An antibody that settles on the side of a helical protein has an awkward mixture of chemistry to satisfy. The site here, on a globin from Betaproteobacteria, placed hydrophobic side chains among arginines, lysines and an aspartate, with loop glycines offering little more than bare backbone. A binder had to cover the greasy patches without stranding the charged and polar groups beside them.

Target sequence: MRFNTMMVIPLFCLGCMMQPKPEASLYQRIGGLPMLTRISNQTLDIVSKDPKTSRSFEGVKMKTLKESLTNFLCVKTGGDCVYEGETMHKSHADLHITTAEFELMVDVLRERLDVNGVGTREKNELLKILAPMKRDIVTD

Starting antibody Fv, with heavy-chain and light-chain variable domains: VH: EVQLVESGGGLVKPGGSLKLSCAASGFTFSDYFMSWVRQTPEKRLEWVAMINQVGSKTYYPDSVKGRFTISRDNAKNTLYLQMSSLRSEDTAMYYCARNLLVFEFAYWGQGTLVTVSS VL: DIQMTQSPASQSASLGESVTITCLASQTIISDLAWYQQKPGKSPQLLIYAADDLADGVPSRFSGSGSGTKFSFKISSLQAEDFVSYYCQQYFNLPLTFGGGTKLEIK

Predicted complex (target, then binder):
């Protein structure tokens, strides 16, 4: 049942008009840090073991990378996480992500969002936020 | 510390309805995904519903989809399960669970028994 | 849906022995597997997550291993309180699914 009120509004009344609450942030609608952690971990686990993308992850501390990606997504979706090392980590990590590897990683991320029941709207909003990042991530 | 207390179980006829409640305390309720997990008389464990922190997304296996509705009231620290069109195979102990970070069930209530029988 | 096949369904053992319980996933779950203990008349309790990480307060005689589709849970030096039921659970994909359980009985 939506908020409906039959209250007579006084001349200066607030609260007698029933308005929907402000929509939850993308972070909240996705499922916050728990879902972002899950998506980040699954995506990185898959791509680090796929022969098409695994070479870029040799020697990488995966626990650190997973944490960095999680915090980055938290900030970008409107969470209250602190991302201090993710930009520095990507700048100093010897990942050497190619365009082809980036696109495969995004395909895995998209699939993980779907399988975990993230809504199509939330998925598209996230991918829109991430799309400009390609130039900052690809180093080929 | 973390406490989850279920209530609202009982005996109901097939086709009937029942609403379960779970009172939560000892943690910031609105920070966590919450779930219902049931255990059948044969001791099988089945996940039956999950809800995100703000209640904007709910999840169900096919076995209960369309018949069960999970909801939460974060102001009252309470999780709910509305069950309808109940079947004999829905007979189980129903546990309220707080999800850990990655969908493990870290904390469980003591359960409430639902019996569906003619 | 990912099916979890847990074996054995029951196991007898003596105090001080070690036992191993196995879960097989119908497709890879990487390492997204949890193990639960359930004492009679009580709710389940998380013992292990991420296949091999012990939950807080869990004794070191419990351990987990495996990745992909085959996972093992081991209790070393069985204590009297360990003769209860154990369940695995995958959390790689929804729906979340459990193994059929293993009842451990004292010989």
């Amino acid at each position: 049942m939506r908020f409906n009120t039959m209250m007579v509004i006084p001349l200066f009344c607030l609260g007698c008009m029933m308005q929907p609450k402000p929509e939850a942030s993308l972070y909240q609608r996705i499922g916050g840090l728990p879902m972002l952690t899950r998506i980040s971990n699954q995506t990185l686990d898959i791509v680090s073991k796929d022969p098409k993308t695994s070479r870029s992850f040799e020697g990488v501390k995966m626990k650190t990378l997973k944490e960095s990606l999680t915090n980055f997504l938290c900030v970008k979706t409107g969470g209250d996480c602190v991302y201090e090392g993710e930009t520095m980590h990507k700048s100093h990590a010897d990942l050497h992500i190619t365009t082809a590897e980036f696109e495969l990683m995004v395909d895995v991320l998209r699939e993980r969002l779907d399988v975990n029941g993230v809504g199509t709207r939330e998925k598209n909003e996230l991918l829109k936020i991430l799309a400009p990042m390609k130039r900052d991530i690809v180093t080929d | 510390e973390v406490q989850l207390v279920e209530s609202g179980g009982g005996l109901v006829k097939p086709g009937g309805s029942l609403k379960l409640s779970c009172a939560a305390s000892g943690f910031t309720f609105s920070d966590y995904f919450m779930s219902w997990v049931r255990q059948t008389p044969e001791k099988r464990l089945e996940w039956v519903a999950m809800i995100n922190q703000v209640g904007s997304k709910t999840y169900y296996p096919d076995s209960v989809k369309g018949r069960f509705t999970i909801s939460r009231d974060n102001a009252k620290n309470t999780l709910y399960l509305q069950m309808s069109s109940l079947r004999s195979e829905d007979t189980a102990m129903y546990y309220c669970a707080r999800n850990l970070l990655v969908f493990e069930f870290a904390y469980w209530g003591q359960g409430t028994l639902v019996t569906v029988s003619s | 849906d990912i099916q979890m096949t847990q074996s054995p369904a029951s196991q007898s053992a003596s105090l001080g022995e070690s036992v191993t319980i196995t879960c097989l996933a119908s497709q890879t779950i990487i390492s997204d597997l949890a193990w639960y203990q359930q004492k009679p008349g009580k709710s389940p309790q998380l013992l292990i997550y991420a296949a091999d990480d012990l939950a807080d307060g869990v004794p070191s005689r419990f351990s987990g291993s495996g990745s992909g589709t085959k996972f093992s849970f081991k209790i070393s030096s069985l204590q009297a309180e360990d003769f209860v039921s154990y369940y695995c659970q995958q959390y790689f994909n929804l729906p979340l699914t459990f193994g059929g359980g293993t009842k451990l009985e004292i010989k």

Residues are numbered sequentially along each chain, not by an antibody numbering scheme. All the structures and binding effects below were predicted by computer, and none was measured. Each round was compared with the working design, meaning the best variant up to that point.

## Round 1: heavy-chain 33

Changing heavy-chain F to A at position 33 made the modelled interaction much weaker. In the starting design, this CDR-H1 ring lay against target G31. Glycine has no side chain, so a flat ring can come close to its backbone, and alanine's methyl group probably could not span the gap. That remained an inference, because the variant could not be placed reliably on the target. F33 stayed.

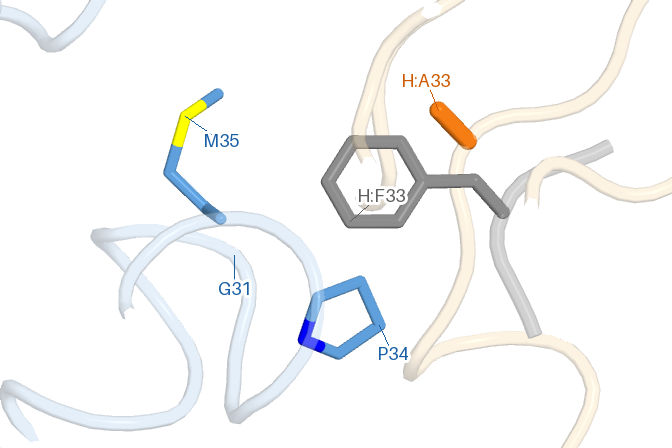
Heavy-chain F to A at position 33, with the old side chain in gray, the new one in orange, and target G31, P34 and M35 in blue. Only one of the repeated predictions is pictured each time, with dashes for its possible hydrogen bonds; a bond that most other predictions lack is treated as absent in the text.

## Round 2: heavy-chain 33 and 103, light-chain 93

This round combined heavy-chain F to Q at position 33, heavy-chain F to Y at position 103 and light-chain N to Y at position 93. The modelled interaction weakened sharply, and all three were dropped.

Beforehand, heavy-chain F33 had covered target G31, heavy-chain F103 had rested against target M35 and R38, and light-chain N93 had hydrogen-bonded to target R112. Added polarity or bulk could have disturbed any of these, but there was no dependable structure and no way to single out one mutation.

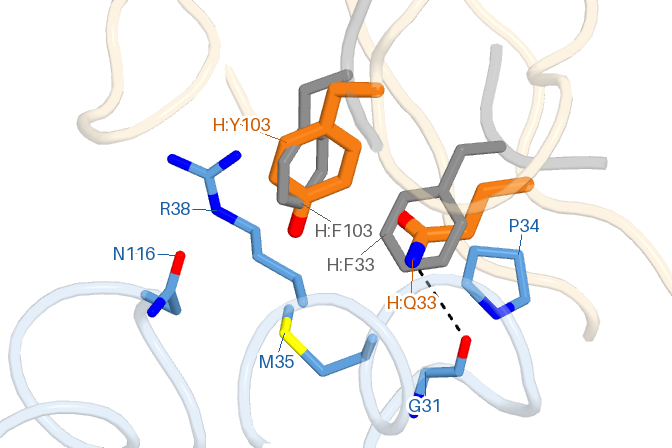
Heavy-chain F to Q at position 33 and F to Y at position 103, with target G31, P34, M35, R38 and N116.

## Round 3: heavy-chain 101

With heavy-chain L to D at position 101, the modelled interaction was essentially unchanged. This CDR-H3 leucine only grazed target P34, and aspartate did the same. Trading a hydrocarbon for a charge is usually costly in a buried spot, so the side chain probably remained open to water. The working design kept leucine.

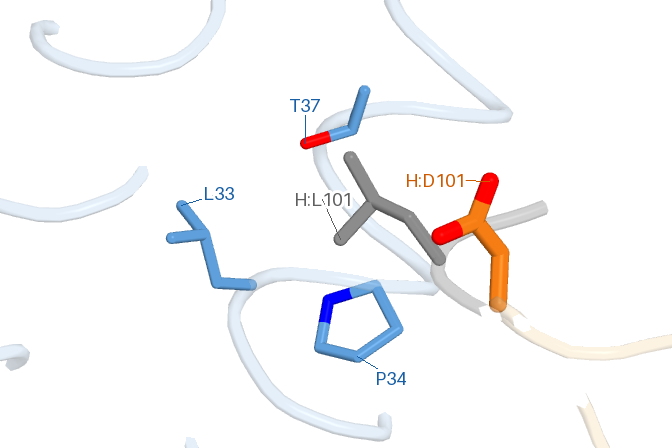
Heavy-chain L to D at position 101, with target L33, P34 and T37.

## Round 4: heavy-chain 54

Heavy-chain V to T at position 54 weakened the modelled interaction. The valine, in CDR-H2, had leaned on target Q28. Threonine has nearly the same shape but replaces a methyl with a hydroxyl, which may have been less comfortable in that contact. The variant's binding geometry was too uncertain to check this, and valine was retained.

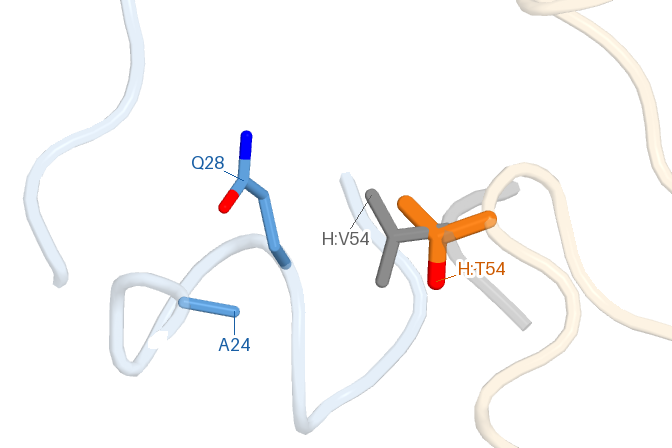
Heavy-chain V to T at position 54, with target A24 and Q28.

## Round 5: heavy-chain 102 and 103, light-chain 92

Heavy-chain V to Y at position 102 and F to L at position 103 came together with light-chain F to L at position 92. The result was a far weaker modelled interaction, so none was kept.

All three original residues had been near target R38. Heavy-chain V102 brushed it, heavy-chain F103 lay against it, and light-chain F92 hydrogen-bonded to it through the backbone while also contacting target Q42 and R112. Adding a ring in one place and removing rings in others may have spoiled the fit around this arginine, though no trustworthy arrangement emerged to show how.

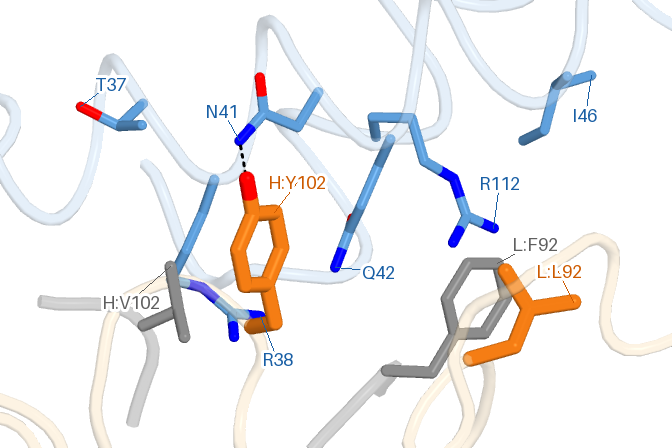
Heavy-chain V to Y at position 102 and light-chain F to L at position 92, with target T37, R38, N41, Q42, I46 and R112.

## Round 6: heavy-chain 57, light-chain 92 and 94

The next variant carried heavy-chain K to Y at position 57, plus light-chain F to E at position 92 and L to S at position 94. Its modelled interaction was weaker, and it was set aside.

Heavy-chain K57 had hydrogen-bonded to the backbone of target G117, while light-chain L94 had skimmed target V115 and N116. Both light-chain mutations replaced hydrophobic surface in CDR-L3 with polar groups, plausibly costing the packing that F92 supplied. The new contacts could not be established, and any of the three mutations might have contributed.

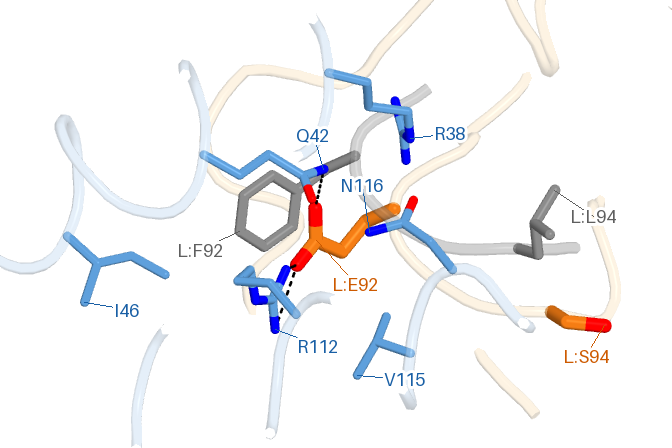
Light-chain F to E at position 92 and L to S at position 94, with target R38, Q42, I46, R112, V115 and N116.

## Round 7: light-chain 30

Changing light-chain I to Y at position 30 made the modelled interaction much stronger. Isoleucine in this CDR-L1 position had contacted only target D45, whereas tyrosine extended along the helix to D45, I46 and K49. Tyrosine plausibly suited this mixed patch because its ring can lie against isoleucine and the hydrocarbon stem of lysine, while its hydroxyl tolerates charged surroundings.

Elsewhere, heavy-chain V54 lost its packing against target Q28, as did heavy-chain F103 against target M35, and light-chain D32 came near the like charge of target D45. Despite those apparent costs, this became the working design.

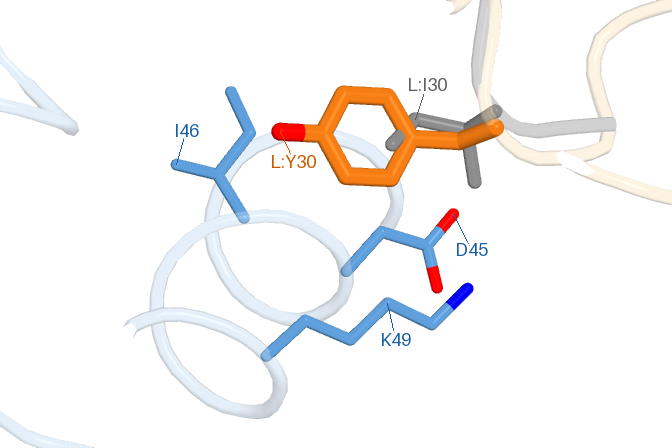
Light-chain I to Y at position 30, with target D45, I46 and K49.

## Round 8: light-chain 94

Light-chain L to F at position 94 strengthened the modelled interaction and was carried forward. Leucine had made glancing contact with target V115, and phenylalanine reached R38, V115 and N116, still only lightly. Heavy-chain F103 regained target M35, while heavy-chain L101 and V102 lost packing against target P34, and V102 against M35 too. The larger ring may have filled spare room and shifted the fit, but these contacts did not clearly explain the gain.

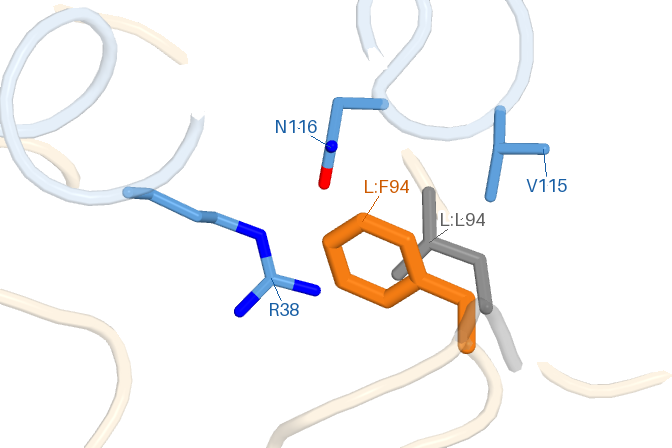
Light-chain L to F at position 94, with target R38, V115 and N116.

## Round 9: light-chain 30, 91 and 94

Three light-chain mutations were tried together: Y to Q at position 30, Y to W at position 91 and F to Y at position 94. The modelled interaction became much weaker, and the working design stood.

Glutamine removed the ring that had covered target D45, I46 and K49, making it a reasonable suspect. However, light-chain Y91 had formed a backbone hydrogen bond to target R38, with light-chain F94 nearby, so enlarging either could also have mattered. The prediction left the variant's placement unresolved.

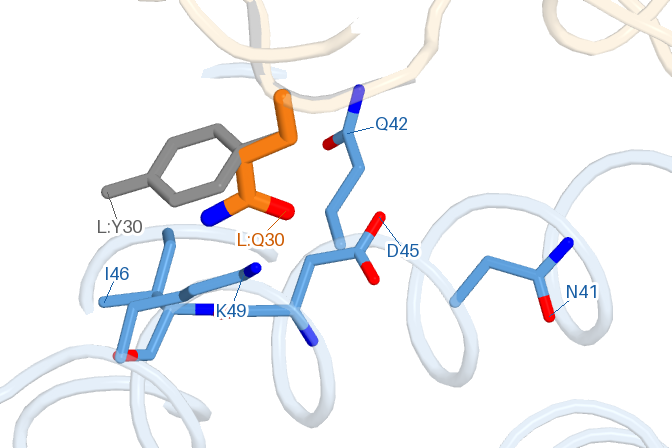
Light-chain Y to Q at position 30, laid onto the earlier design's pose, with target N41, Q42, D45, I46 and K49.

## Round 10: light-chain 53

After light-chain D to G at position 53, the modelled interaction was weaker. The CDR-L2 aspartate had formed a salt bridge with target K63, whereas glycine made no lasting contact with the target. Loss of the charge pair was the simplest explanation, although glycine can also loosen a loop. Aspartate stayed.

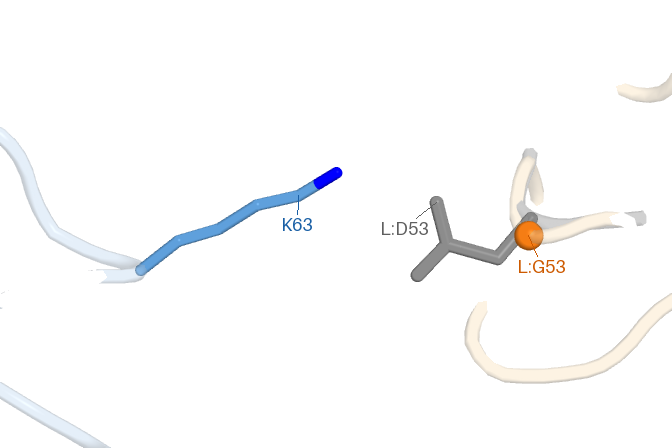
Light-chain D to G at position 53, with target K63.

## Round 11: light-chain 30

Light-chain Y to F at position 30 gave a weaker modelled interaction, so tyrosine remained. Phenylalanine still covered target D45, I46 and K49, but light-chain D32 lost its hydrogen bond to target Q42, and heavy-chain F103 lost its packing against target M35.

The two rings differ only by a hydroxyl. No hydrogen bond to the target was evident for that group, so it may have helped by suiting the charged surroundings or by positioning the loop.

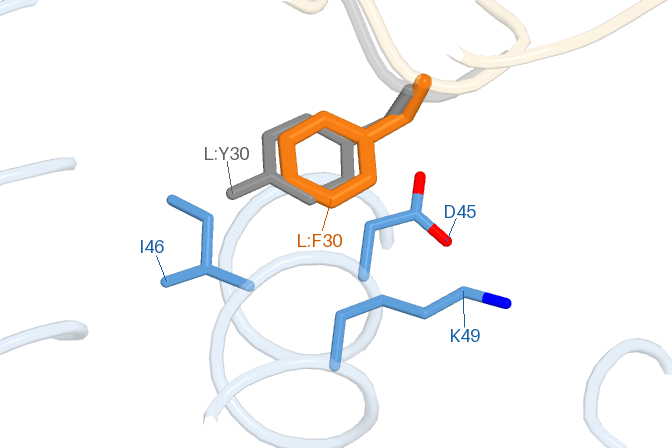
Light-chain Y to F at position 30, with target D45, I46 and K49.

## Round 12: heavy-chain 103

Heavy-chain F to D at position 103 left the modelled interaction about where it was. Packing against target M35 and R38 gave way to a salt bridge with R38. Light-chain F94 also settled against that arginine, while heavy-chain F33 and Q53 lost their packing against target G31. Gains and losses apparently cancelled, suggesting that this CDR-H3 position did not require a ring. The mutation was not adopted.

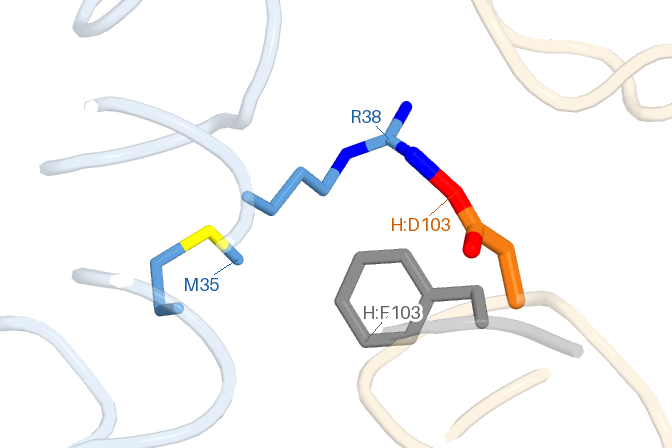
Heavy-chain F to D at position 103, with target M35 and R38.

## Round 13: heavy-chain 56, 57 and 103

Three heavy-chain mutations were tried together: S to D at position 56, K to N at position 57 and F to G at position 103. The modelled interaction grew stronger, and all three entered the working design.

Position 56 had no persistent target contact before or after. Heavy-chain K57 had by now been simply resting against target G117, and the shorter asparagine hydrogen-bonded to that residue's backbone. Glycine at 103 gave up target M35 and R38, but heavy-chain L101 gained packing against target P34 and T37, and heavy-chain V102 against P34. Removing the ring may have let CDR-H3 settle closer to the helix, although no single mutation could be credited.

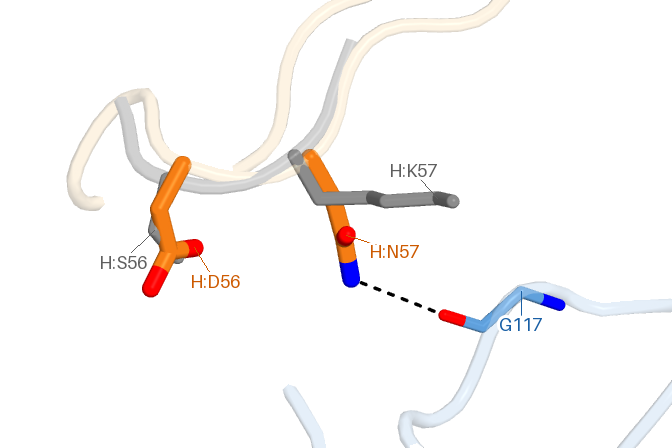
Heavy-chain K to N at position 57 and S to D at position 56, with target G117.

## Round 14: heavy-chain 33

With heavy-chain F to Y at position 33, the modelled interaction held roughly steady. Phenylalanine now lay across target G31, P34 and M35, and tyrosine covered the same residues. Together with the alanine result, this suggested that the ring did the work here and a hydroxyl added little. Phenylalanine was kept.

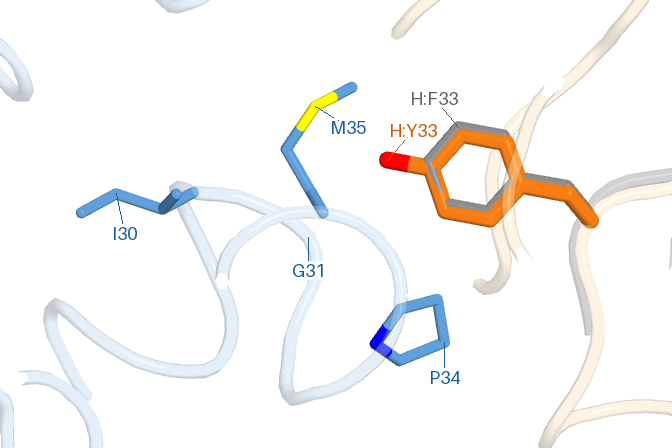
Heavy-chain F to Y at position 33, with target I30, G31, P34 and M35.

## The resulting design

The best design overall came from round 13, with a modelled interaction much stronger than at the start and a confidently predicted interface. It differed from the starting antibody by light-chain Y30 and F94 and heavy-chain D56, N57 and G103.

Final sequence: VH: EVQLVESGGGLVKPGGSLKLSCAASGFTFSDYFMSWVRQTPEKRLEWVAMINQVGDNTYYPDSVKGRFTISRDNAKNTLYLQMSSLRSEDTAMYYCARNLLVGEFAYWGQGTLVTVSS VL: DIQMTQSPASQSASLGESVTITCLASQTIYSDLAWYQQKPGKSPQLLIYAADDLADGVPSRFSGSGSGTKFSFKISSLQAEDFVSYYCQQYFNFPLTFGGGTKLEIK

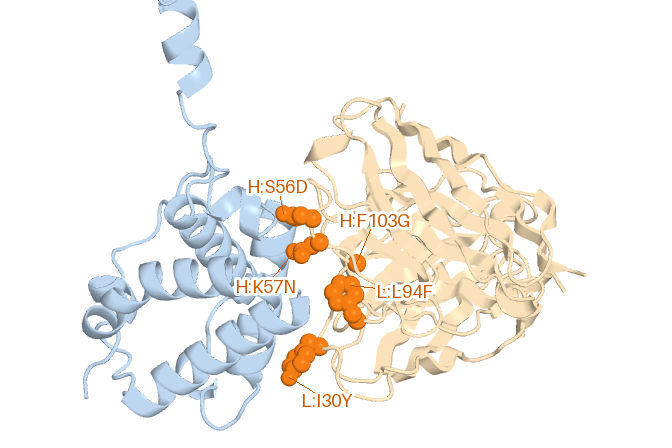
The whole final complex, with the target in pale blue, the binder in pale orange and the side chains that differ from the start as orange spheres.

## What this target wants

The predictions favored aromatic rings on two patches: tyrosine at light-chain 30 over target D45, I46 and K49, and phenylalanine or tyrosine at heavy-chain 33 over target G31, P34 and M35. They also favored aspartate at light-chain 53 opposite target K63, and phenylalanine over leucine at light-chain 94.

In the final model, target R38 was held by backbone hydrogen bonds from heavy-chain V102 and light-chain Y91 and F92, with F92 also covering target Q42, I46 and R112. Light-chain D32 and N93 hydrogen-bonded to target Q42 and R112, respectively, while heavy-chain Q53, N57 and Y59 engaged target backbone. None of these positions was mutated alone, so their side-chain needs were less certain. Heavy-chain 103 could do without its ring, with glycine favored in the company of heavy-chain D56 and N57.

The predictions argued against shrinking heavy-chain 33 to alanine, removing the hydroxyl of light-chain Y30, breaking the salt bridge to target K63 or, at least in the starting design, placing threonine at heavy-chain 54. Every combination that altered light-chain 91, 92 or 93 also weakened the modelled interaction, which favored leaving that stretch intact.